# A minibinder for a PknH-like extracellular domain

Our target is a PknH-like extracellular domain-containing protein from Mycobacteriaceae.

Target sequence: MTVAALTSGCDAVSSKSYGVSDPLTPEQSKTQVVDAAREIVQTLKLDTSAVVFRRSSCNDQHEAPFRGVVRIKYPLASSFEASGSEVEQMVQQLKSNGWGENTDFKTHASSLAKNQVVAVFNPQAKGTVNRSIELYGECRDVTTTKDSAGTTEHVDLG

Starting binder, our first baseline: MEEELKAKRDKLAEEIHKVADDKKLSKKEKAKKLKKLFKEYLEVLKEMIAAGIKMDFDPEEAIEVILSFIQYQDEGDEELYYQPYQYDFLRYNQ

Backbone model:
């Protein structure tokens, strides 16, 4: 046996764990956030203008693990205050459908979590053409790399 | 010059991380400093877009998020001092 000990340096090419005990495939990471996006859009009956997906490194080194990220784009409210009221209603409706408090993901915006997916409700801003809800999946994709992550792609929620 | 704009953007991203991680600053101090840095970052992004410079992230999405940060600070939310690693456009050492 050429492996002297089971440390973080086992088979580095194909089995490197990056501290993840139960990895997701890149496809499972995408499905995780796309399914959450579909639930949100259906529950809230959002009039979406676009839904987009990207993969994002969970660290500042642009290395594994990666997570899926979805942005749900939806129309502006009539004002910043109206948007705030709408988001409060959306949050209560999602809480009625099993979304709970986000405790581990630091954010400046209203947020919820369900099944380890975090939903972030970006506030409406002057000078934008839409609002967004961002969905962040778990940091469990250990096979995506900086070069294989690709770019933002459109999603059909079907 | 494309290299100069990319260097300026990366320096701003590094400064944003330093402010966000500075445990000696109050939440209000961080928010004030971050708002200024995000406004500077936004101007660099607009110059890069106008020059047709390609980036490793979607610059229009970055602008949208930055504008929401600025609006959030104008409404007095003192929690806007975290999140540099949440967004691809804020990575440094890119």
């Amino acid at each position: 046996m050429t492996v002297a000990a089971l440390t973080s340096g086992c088979d580095a090419v194909s089995s490197k764990s990056y501290g993840v005990s139960d990895p997701l495939t890149p496809e499972q990471s995408k499905t995780q956030v796309v399914d959450a996006a579909r639930e949100i859009v259906q529950t809230l009956k959002l009039d979406t203008s676009a839904v987009v997906f990207r993969r994002s490194s969970c660290n500042d080194q642009h290395e594994a693990p990666f997570r899926g990220v979805v942005r749900i784009k939806y129309p502006l409210a009539s004002s910043f205050e109206a948007s705030g009221s709408e988001v409060e209603q959306m949050v209560q409706q999602l809480k009625s459908n099993g979304w709970g408090e986000n405790t581990d993901f630091k954010t400046h915006a209203s947020s919820l979590a369900k099944n380890q997916v975090v939903a972030v409700f970006n506030p409406q801003a002057k000078g934008t053409v839409n609002r967004s809800i961002e969905l962040y999946g778990e940091c469990r994709d250990v096979t995506t790399t900086k070069d294989s992550a690709g770019t933002t792609e459109h999603v059909d929620l079907g | 010059m494309e290299e100069e704009l990319k260097a300026k953007r990366d320096k701003l991203a590094e400064e944003i991380h330093k402010v966000a991680d500075d445990k000696k600053l109050s939440k209000k101090e961080k928010a004030k400093k971050l708002k200024k840095l995000f406004k500077e970052y936004l101007e660099v992004l607009k110059e890069m877009i106008a020059a047709g410079i390609k980036m490793d992230f979607d610059p229009e999405e970055a602008i949208e998020v930055i504008l929401s940060f600025i609006q959030y600070q104008d409404e007095g939310d003192e929690e806007l001092y975290y999140q540099p690693y949440q967004y691809d456009f804020l990575r440094y050492n890119q």

Every structure and binding outcome here comes from computational prediction, not from measurement.

## Design 1: p.Gln83Leu

The complex with p.Gln83Leu is predicted to be about as tight as with the baseline. In the binder's loop, Gln83 rests against target Lys106, whereas leucine only grazes target His108. Elsewhere, binder Ser68 gains a hydrogen bond to the target backbone, so losses and gains may cancel. We keep the baseline.

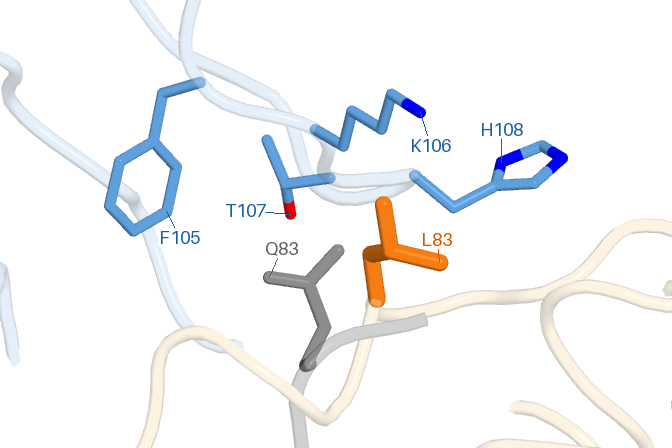
Here is p.Gln83Leu, with the old side chain gray, the new one orange, and target residues, including Lys106 and His108, blue. The close-ups each come from a single predicted structure, whose polar contacts are dashed; a bond that most other predictions lack is treated as absent in the text.

## Design 2: p.Gln86Trp

Let's talk about p.Gln86Trp. It hurts predicted binding badly. Binder Gln86, also in the loop, lies against target Phe105 and Tyr136. Tryptophan may be too bulky there, but the variant cannot be placed reliably, so we have no new contacts to check. Glutamine stays.

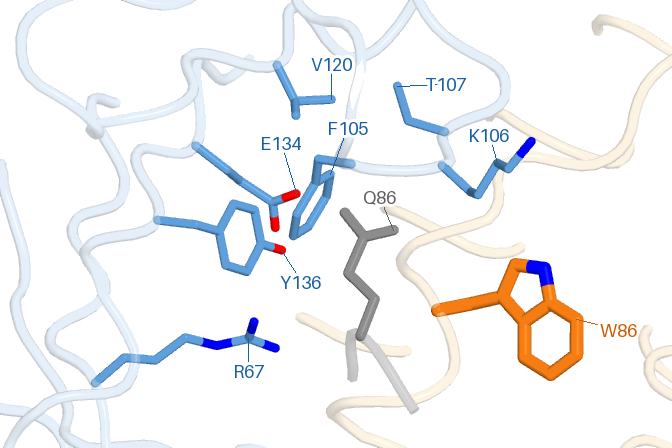
We see p.Gln86Trp overlaid on the baseline pose, near target Phe105, Glu134 and Tyr136.

## Design 3: p.Arg91Leu

What p.Arg91Leu does to modelled binding is essentially nothing. The binder's loop residue Arg91 hydrogen-bonds to target Ser56 and the backbone of Ser57 and Asn59; leucine simply leans on target Asp60 and His62. Those bonds apparently add little, perhaps because water satisfies the same groups. The baseline stands.

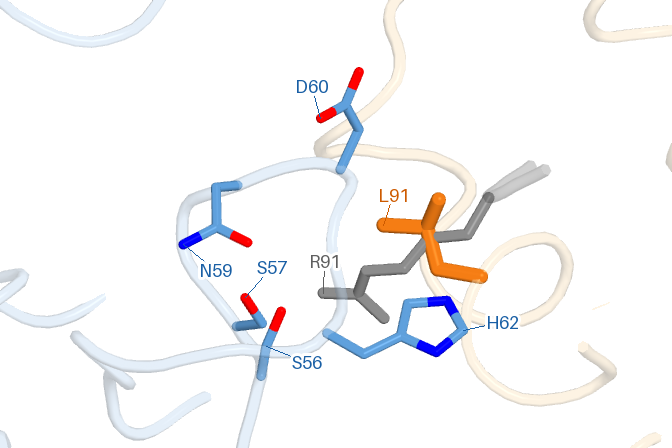
This is p.Arg91Leu beside target Ser56, Asp60 and His62.

## Design 4: p.Gln86Ala

With p.Gln86Ala, the binder is expected to bind far less avidly. Alanine removes most of the side chain that meets target Phe105 and Tyr136, and again the binder's placement is uncertain. Since both shrinking and enlarging it are costly, this site plausibly needs glutamine's shape or its amide. We retain Gln86.

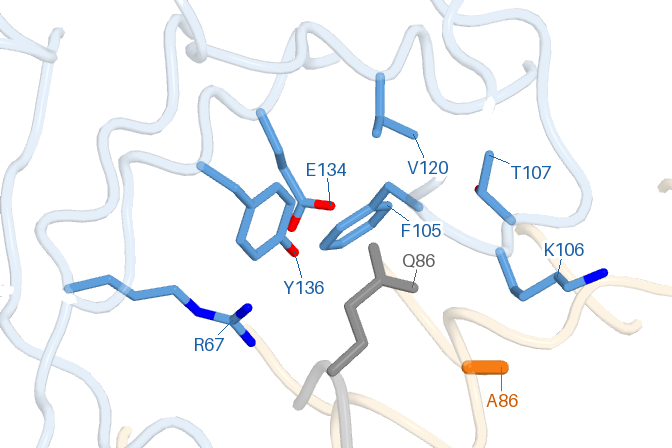
Here p.Gln86Ala is superimposed on the baseline pose, with target Phe105, Glu134 and Tyr136.

## Design 5: p.Glu61Phe + p.Tyr72Phe

Computed affinity after p.Glu61Phe + p.Tyr72Phe stands below that of the baseline. Both sit in the binder's third helix. Phe61 keeps glutamate's contact with target Arg71 and adds target Glu134, putting a nonpolar ring among charges. Phe72, lacking tyrosine's hydroxyl, loses a hydrogen bond to the backbone of target His108. Either mutation could be responsible, and we take neither.

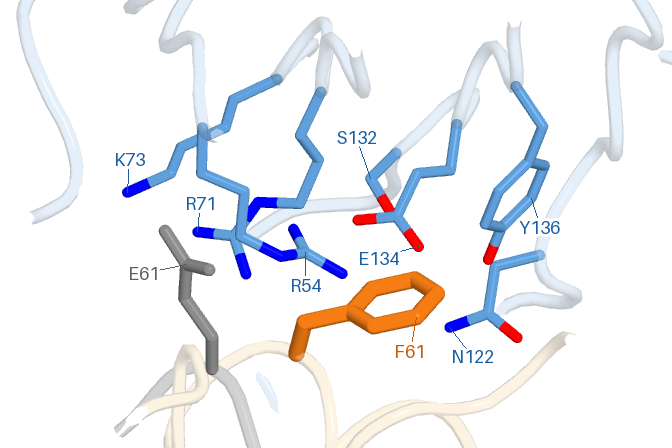
We see p.Glu61Phe among target Arg54, Arg71 and Glu134.

## Design 6: p.Gln83Asn + p.Tyr85Gln

Against the target, the p.Gln83Asn + p.Tyr85Gln form is predicted to perform better than the baseline. Where Gln83 merely touches target Lys106, the shorter Asn83 hydrogen-bonds to its backbone. Gln85 trades tyrosine's contact with target Asp60 for a hydrogen bond to target Arg67 and packing against Phe105. Next door, binder Gln86 gains a hydrogen bond to target Glu134.

Amides both donate and accept hydrogen bonds, which may help seat this loop, though we cannot divide the credit. The pair becomes our baseline.

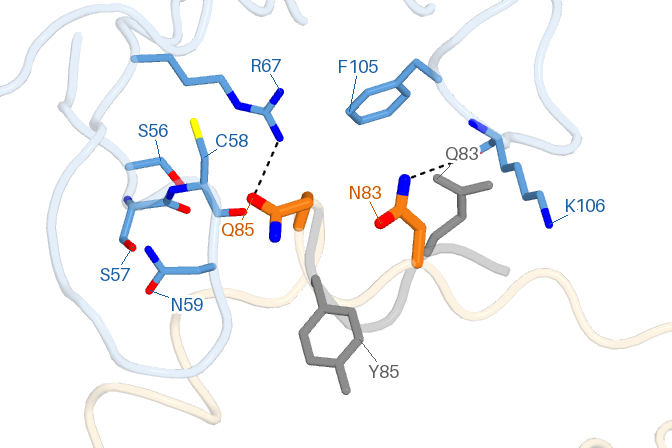
This is p.Gln83Asn + p.Tyr85Gln with target Arg67, Phe105 and Lys106.

## Design 7: p.Asp77Tyr + p.Asp88Asn

The modelled complex bearing p.Asp77Tyr + p.Asp88Asn is likely no tighter or looser than the baseline's. In the binder's loop, Asp77 hydrogen-bonds to target His108, while tyrosine finds no lasting partner. Neutral Asn88 gives up aspartate's salt bridge to target Arg54, but keeps the bond to target Ser56 and adds one to the Ser57 backbone, which may compensate. We adopt neither.

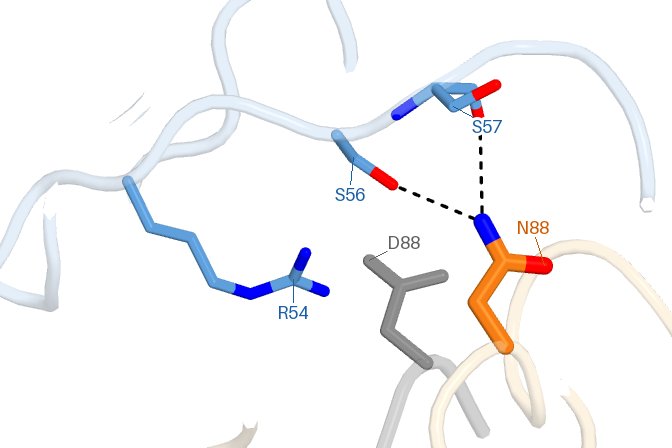
Here is p.Asp88Asn beside target Arg54, Ser56 and Ser57.

## Design 8: p.Gln86Asn

Let's talk about p.Gln86Asn. It weakens predicted binding. Asparagine still meets target Phe105, and its backbone bonds to target Tyr136, but glutamine's hydrogen bond to target Glu134 disappears. Binder Tyr72 also loses packing against target His108 and Ala109. The amide is the same, on a chain one carbon shorter, so reach probably matters. We keep glutamine.

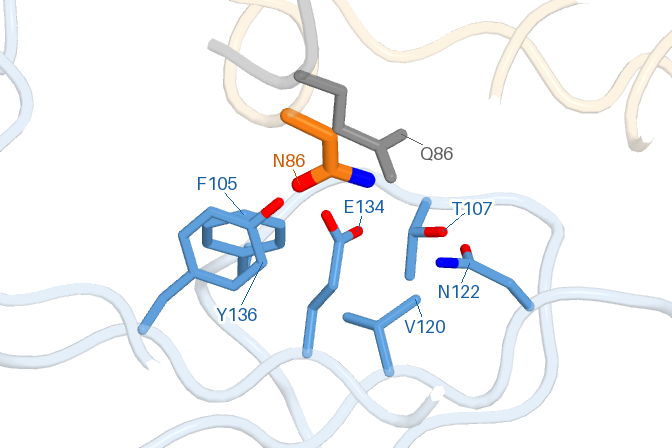
We see p.Gln86Asn among target Phe105, Glu134 and Tyr136.

## Design 9: p.Glu64Arg + p.Leu67Val

What p.Glu64Arg + p.Leu67Val does to computed binding is reduce it sharply. On the third helix, Glu64 forms a salt bridge with target Arg71 and a hydrogen bond with Asn130; arginine instead lies against target Asn122, Ala125 and Thr128. The smaller Val67 meets target Ala125 in place of leucine's partners, Gly127 and Thr128. Reversing a charge beside Arg71 is a plausible cause, but valine, less comfortable in helices, may contribute. The baseline stays.

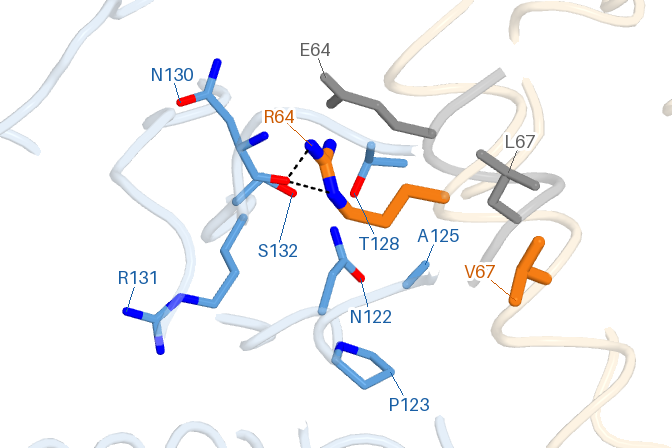
This is p.Glu64Arg + p.Leu67Val near target Asn122, Ala125 and Thr128.

## Design 10: p.Ser68Ile

With p.Ser68Ile, the binder is expected to bind more avidly. Ser68, on the third helix, touches target Pro123; isoleucine holds that contact and extends to target Asn122. A larger hydrophobic side chain probably covers this loop more fully, outweighing losses elsewhere, such as binder Gln71's contact with target Phe80. We carry Ile68 into the baseline.

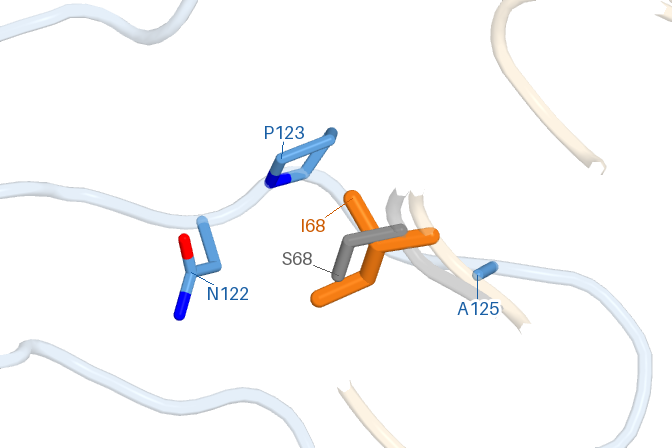
Here is p.Ser68Ile with target Asn122, Pro123 and Ala125.

## Design 11: p.Asp58Tyr

Predicted affinity after p.Asp58Tyr stands roughly level with the baseline's. The binder's loop residue Asp58 only brushes target Thr152, and tyrosine makes fuller contact. Meanwhile, binder Glu61 loses both its salt bridge to target Arg54 and its closeness to the like-charged target Glu134. These effects may balance, and we keep Asp58.

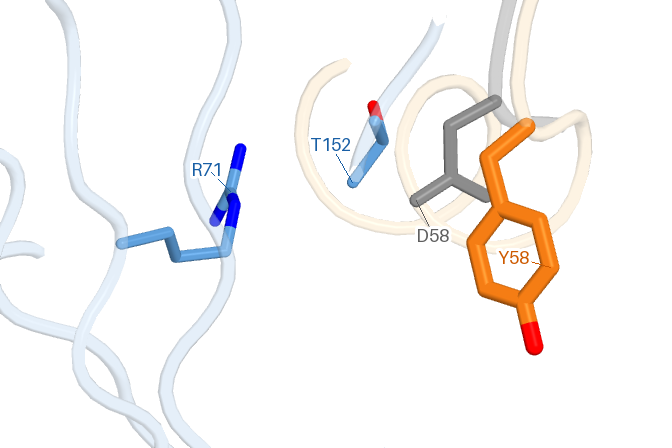
We see p.Asp58Tyr near target Arg71 and Thr152.

## Design 12: p.Tyr81Ser

Against the target, the p.Tyr81Ser form is computed to perform on a par with the baseline. Tyr81, in the binder's loop, lies along target Lys106 and Thr107 and bonds to the Lys106 backbone. Serine touches target His108 instead. The ring therefore seems dispensable, but with nothing gained, tyrosine stays.

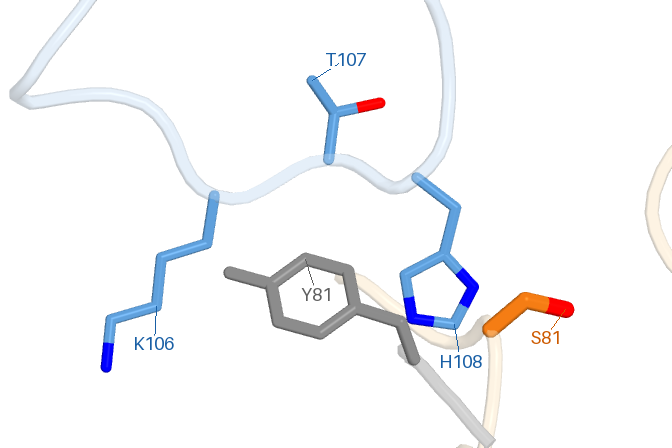
This is p.Tyr81Ser beside target Lys106, Thr107 and His108.

## Design 13: p.Glu64Phe + p.Glu75His

The complex with p.Glu64Phe + p.Glu75His is predicted to be much like the baseline's in strength. Phe64 replaces glutamate's salt bridge and hydrogen bonds with packing against target Arg71, Thr128, Asn130 and Ser132. Further along the helix, His75 settles against target Phe80, which glutamate hardly reaches. Packing may make up for the lost polar bonds, so a negative charge at binder position 64 seems replaceable in this pairing. We leave the baseline alone.

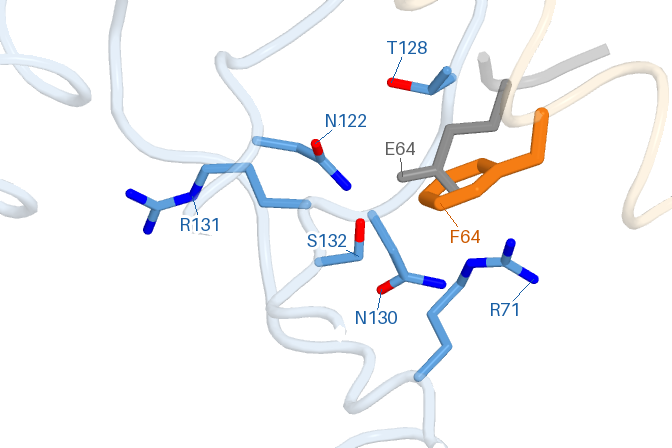
Here is p.Glu64Phe among target Arg71, Thr128, Asn130 and Ser132.

## Design 14: p.Gln94Ser

Let's talk about p.Gln94Ser. It leaves modelled binding essentially unchanged. This is the binder's C-terminal residue, and neither side chain engages the target consistently, which probably explains the result. Gln94 remains.

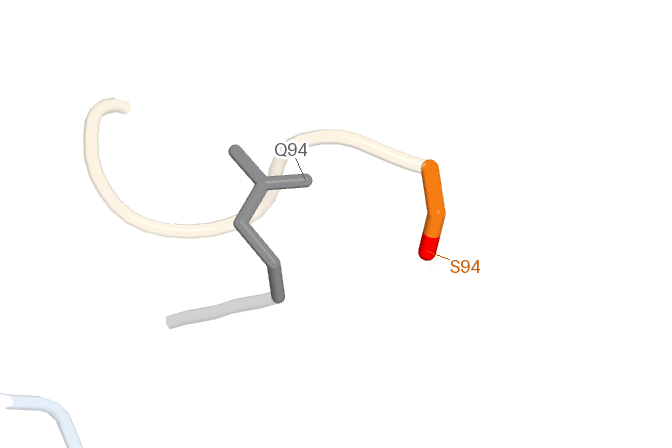
We see p.Gln94Ser with the old binder overlaid on the new pose and no target residue close enough to draw.

## Design 15: p.Glu61Gln

What p.Glu61Gln does to predicted binding, relative to the baseline, is improve it greatly. On the third helix, Glu61 forms a salt bridge with target Arg54, but also sits near the negative target Glu134. Glutamine, similar in shape but neutral, still rests against target Arg54 and Arg71 and now hydrogen-bonds to Glu134. Turning repulsion into a hydrogen bond appears to be worth more than the salt bridge.

The binder's loop adjusts too: Leu80 and Asn83 gain hydrogen bonds to target His108, while Asp77 loses its own and Asn83 releases target Lys106. This becomes our baseline.

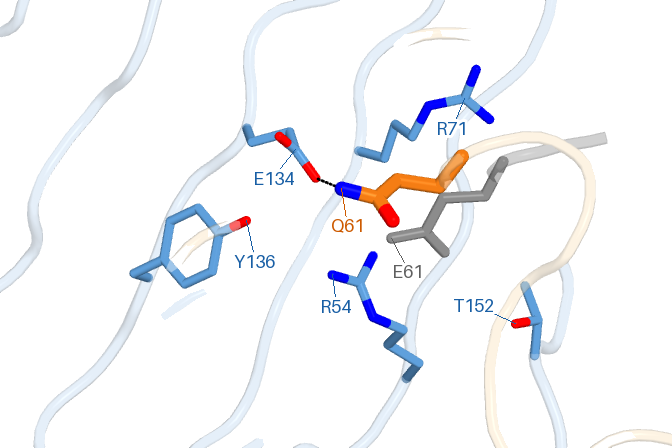
This is p.Glu61Gln among target Arg54, Arg71 and Glu134.

## Design 16: p.Glu60Tyr + p.Asp88Ser

With p.Glu60Tyr + p.Asp88Ser, the binder is expected to bind much less avidly. On the third helix, Tyr60 forfeits glutamate's salt bridge to target Lys73 and only skims Arg71. In the loop, Ser88 loses aspartate's salt bridge to target Arg54 and hydrogen bond to Ser56. Asparagine preserves hydrogen bonding here in design 7, which may explain the difference, but the loss of Glu60 could matter as much. We take neither.

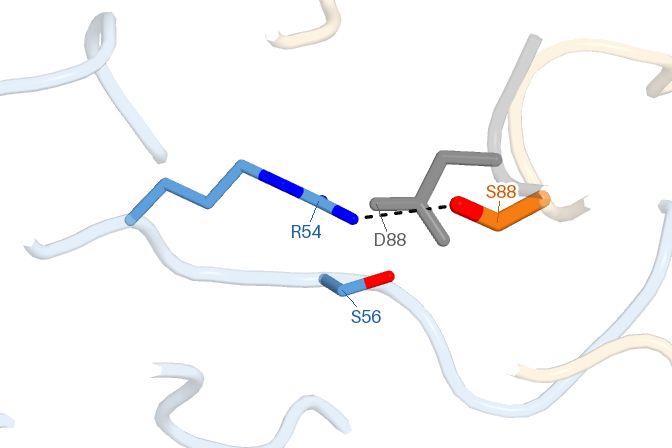
Here is p.Asp88Ser beside target Arg54 and Ser56.

## What this target wants

The best design carries p.Glu61Gln + p.Ser68Ile + p.Gln83Asn + p.Tyr85Gln. It is predicted to bind far better than the start, with a confidently modelled interface.

Final sequence: MEEELKAKRDKLAEEIHKVADDKKLSKKEKAKKLKKLFKEYLEVLKEMIAAGIKMDFDPEQAIEVILIFIQYQDEGDEELYYNPQQYDFLRYNQ

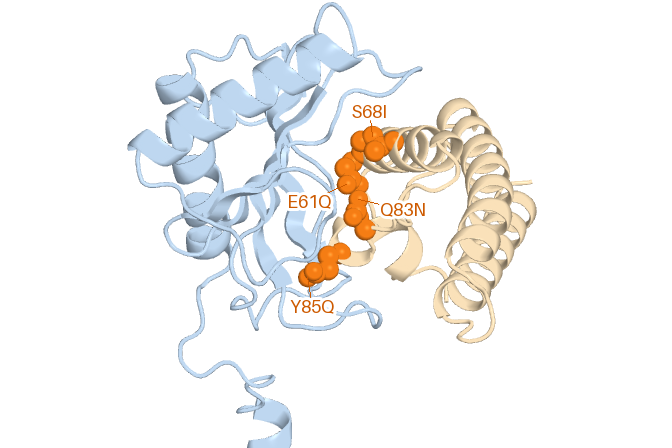
The whole final complex shows the target in pale blue, the binder in pale orange, and side chains that differ from the start as orange spheres.

The binder's third helix and the loop after it carry the interface. On the helix, the predictions favor a neutral amide at position 61, facing target Glu134, and a hydrophobic side chain at 68, over target Asn122 and Pro123. In the loop, they favor Asn83 with Gln85 along target Phe105 to His108, and especially glutamine at 86, where tryptophan, alanine and asparagine all fall short.

More tentatively, because these mutations come in pairs, they favor keeping binder Glu60, Leu67, Tyr72 and a hydrogen-bonding aspartate or asparagine at 88, while avoiding phenylalanine at 61 and arginine at 64. Binder positions 58, 81, 91 and 94 tolerate the replacements tried, with no predicted gain.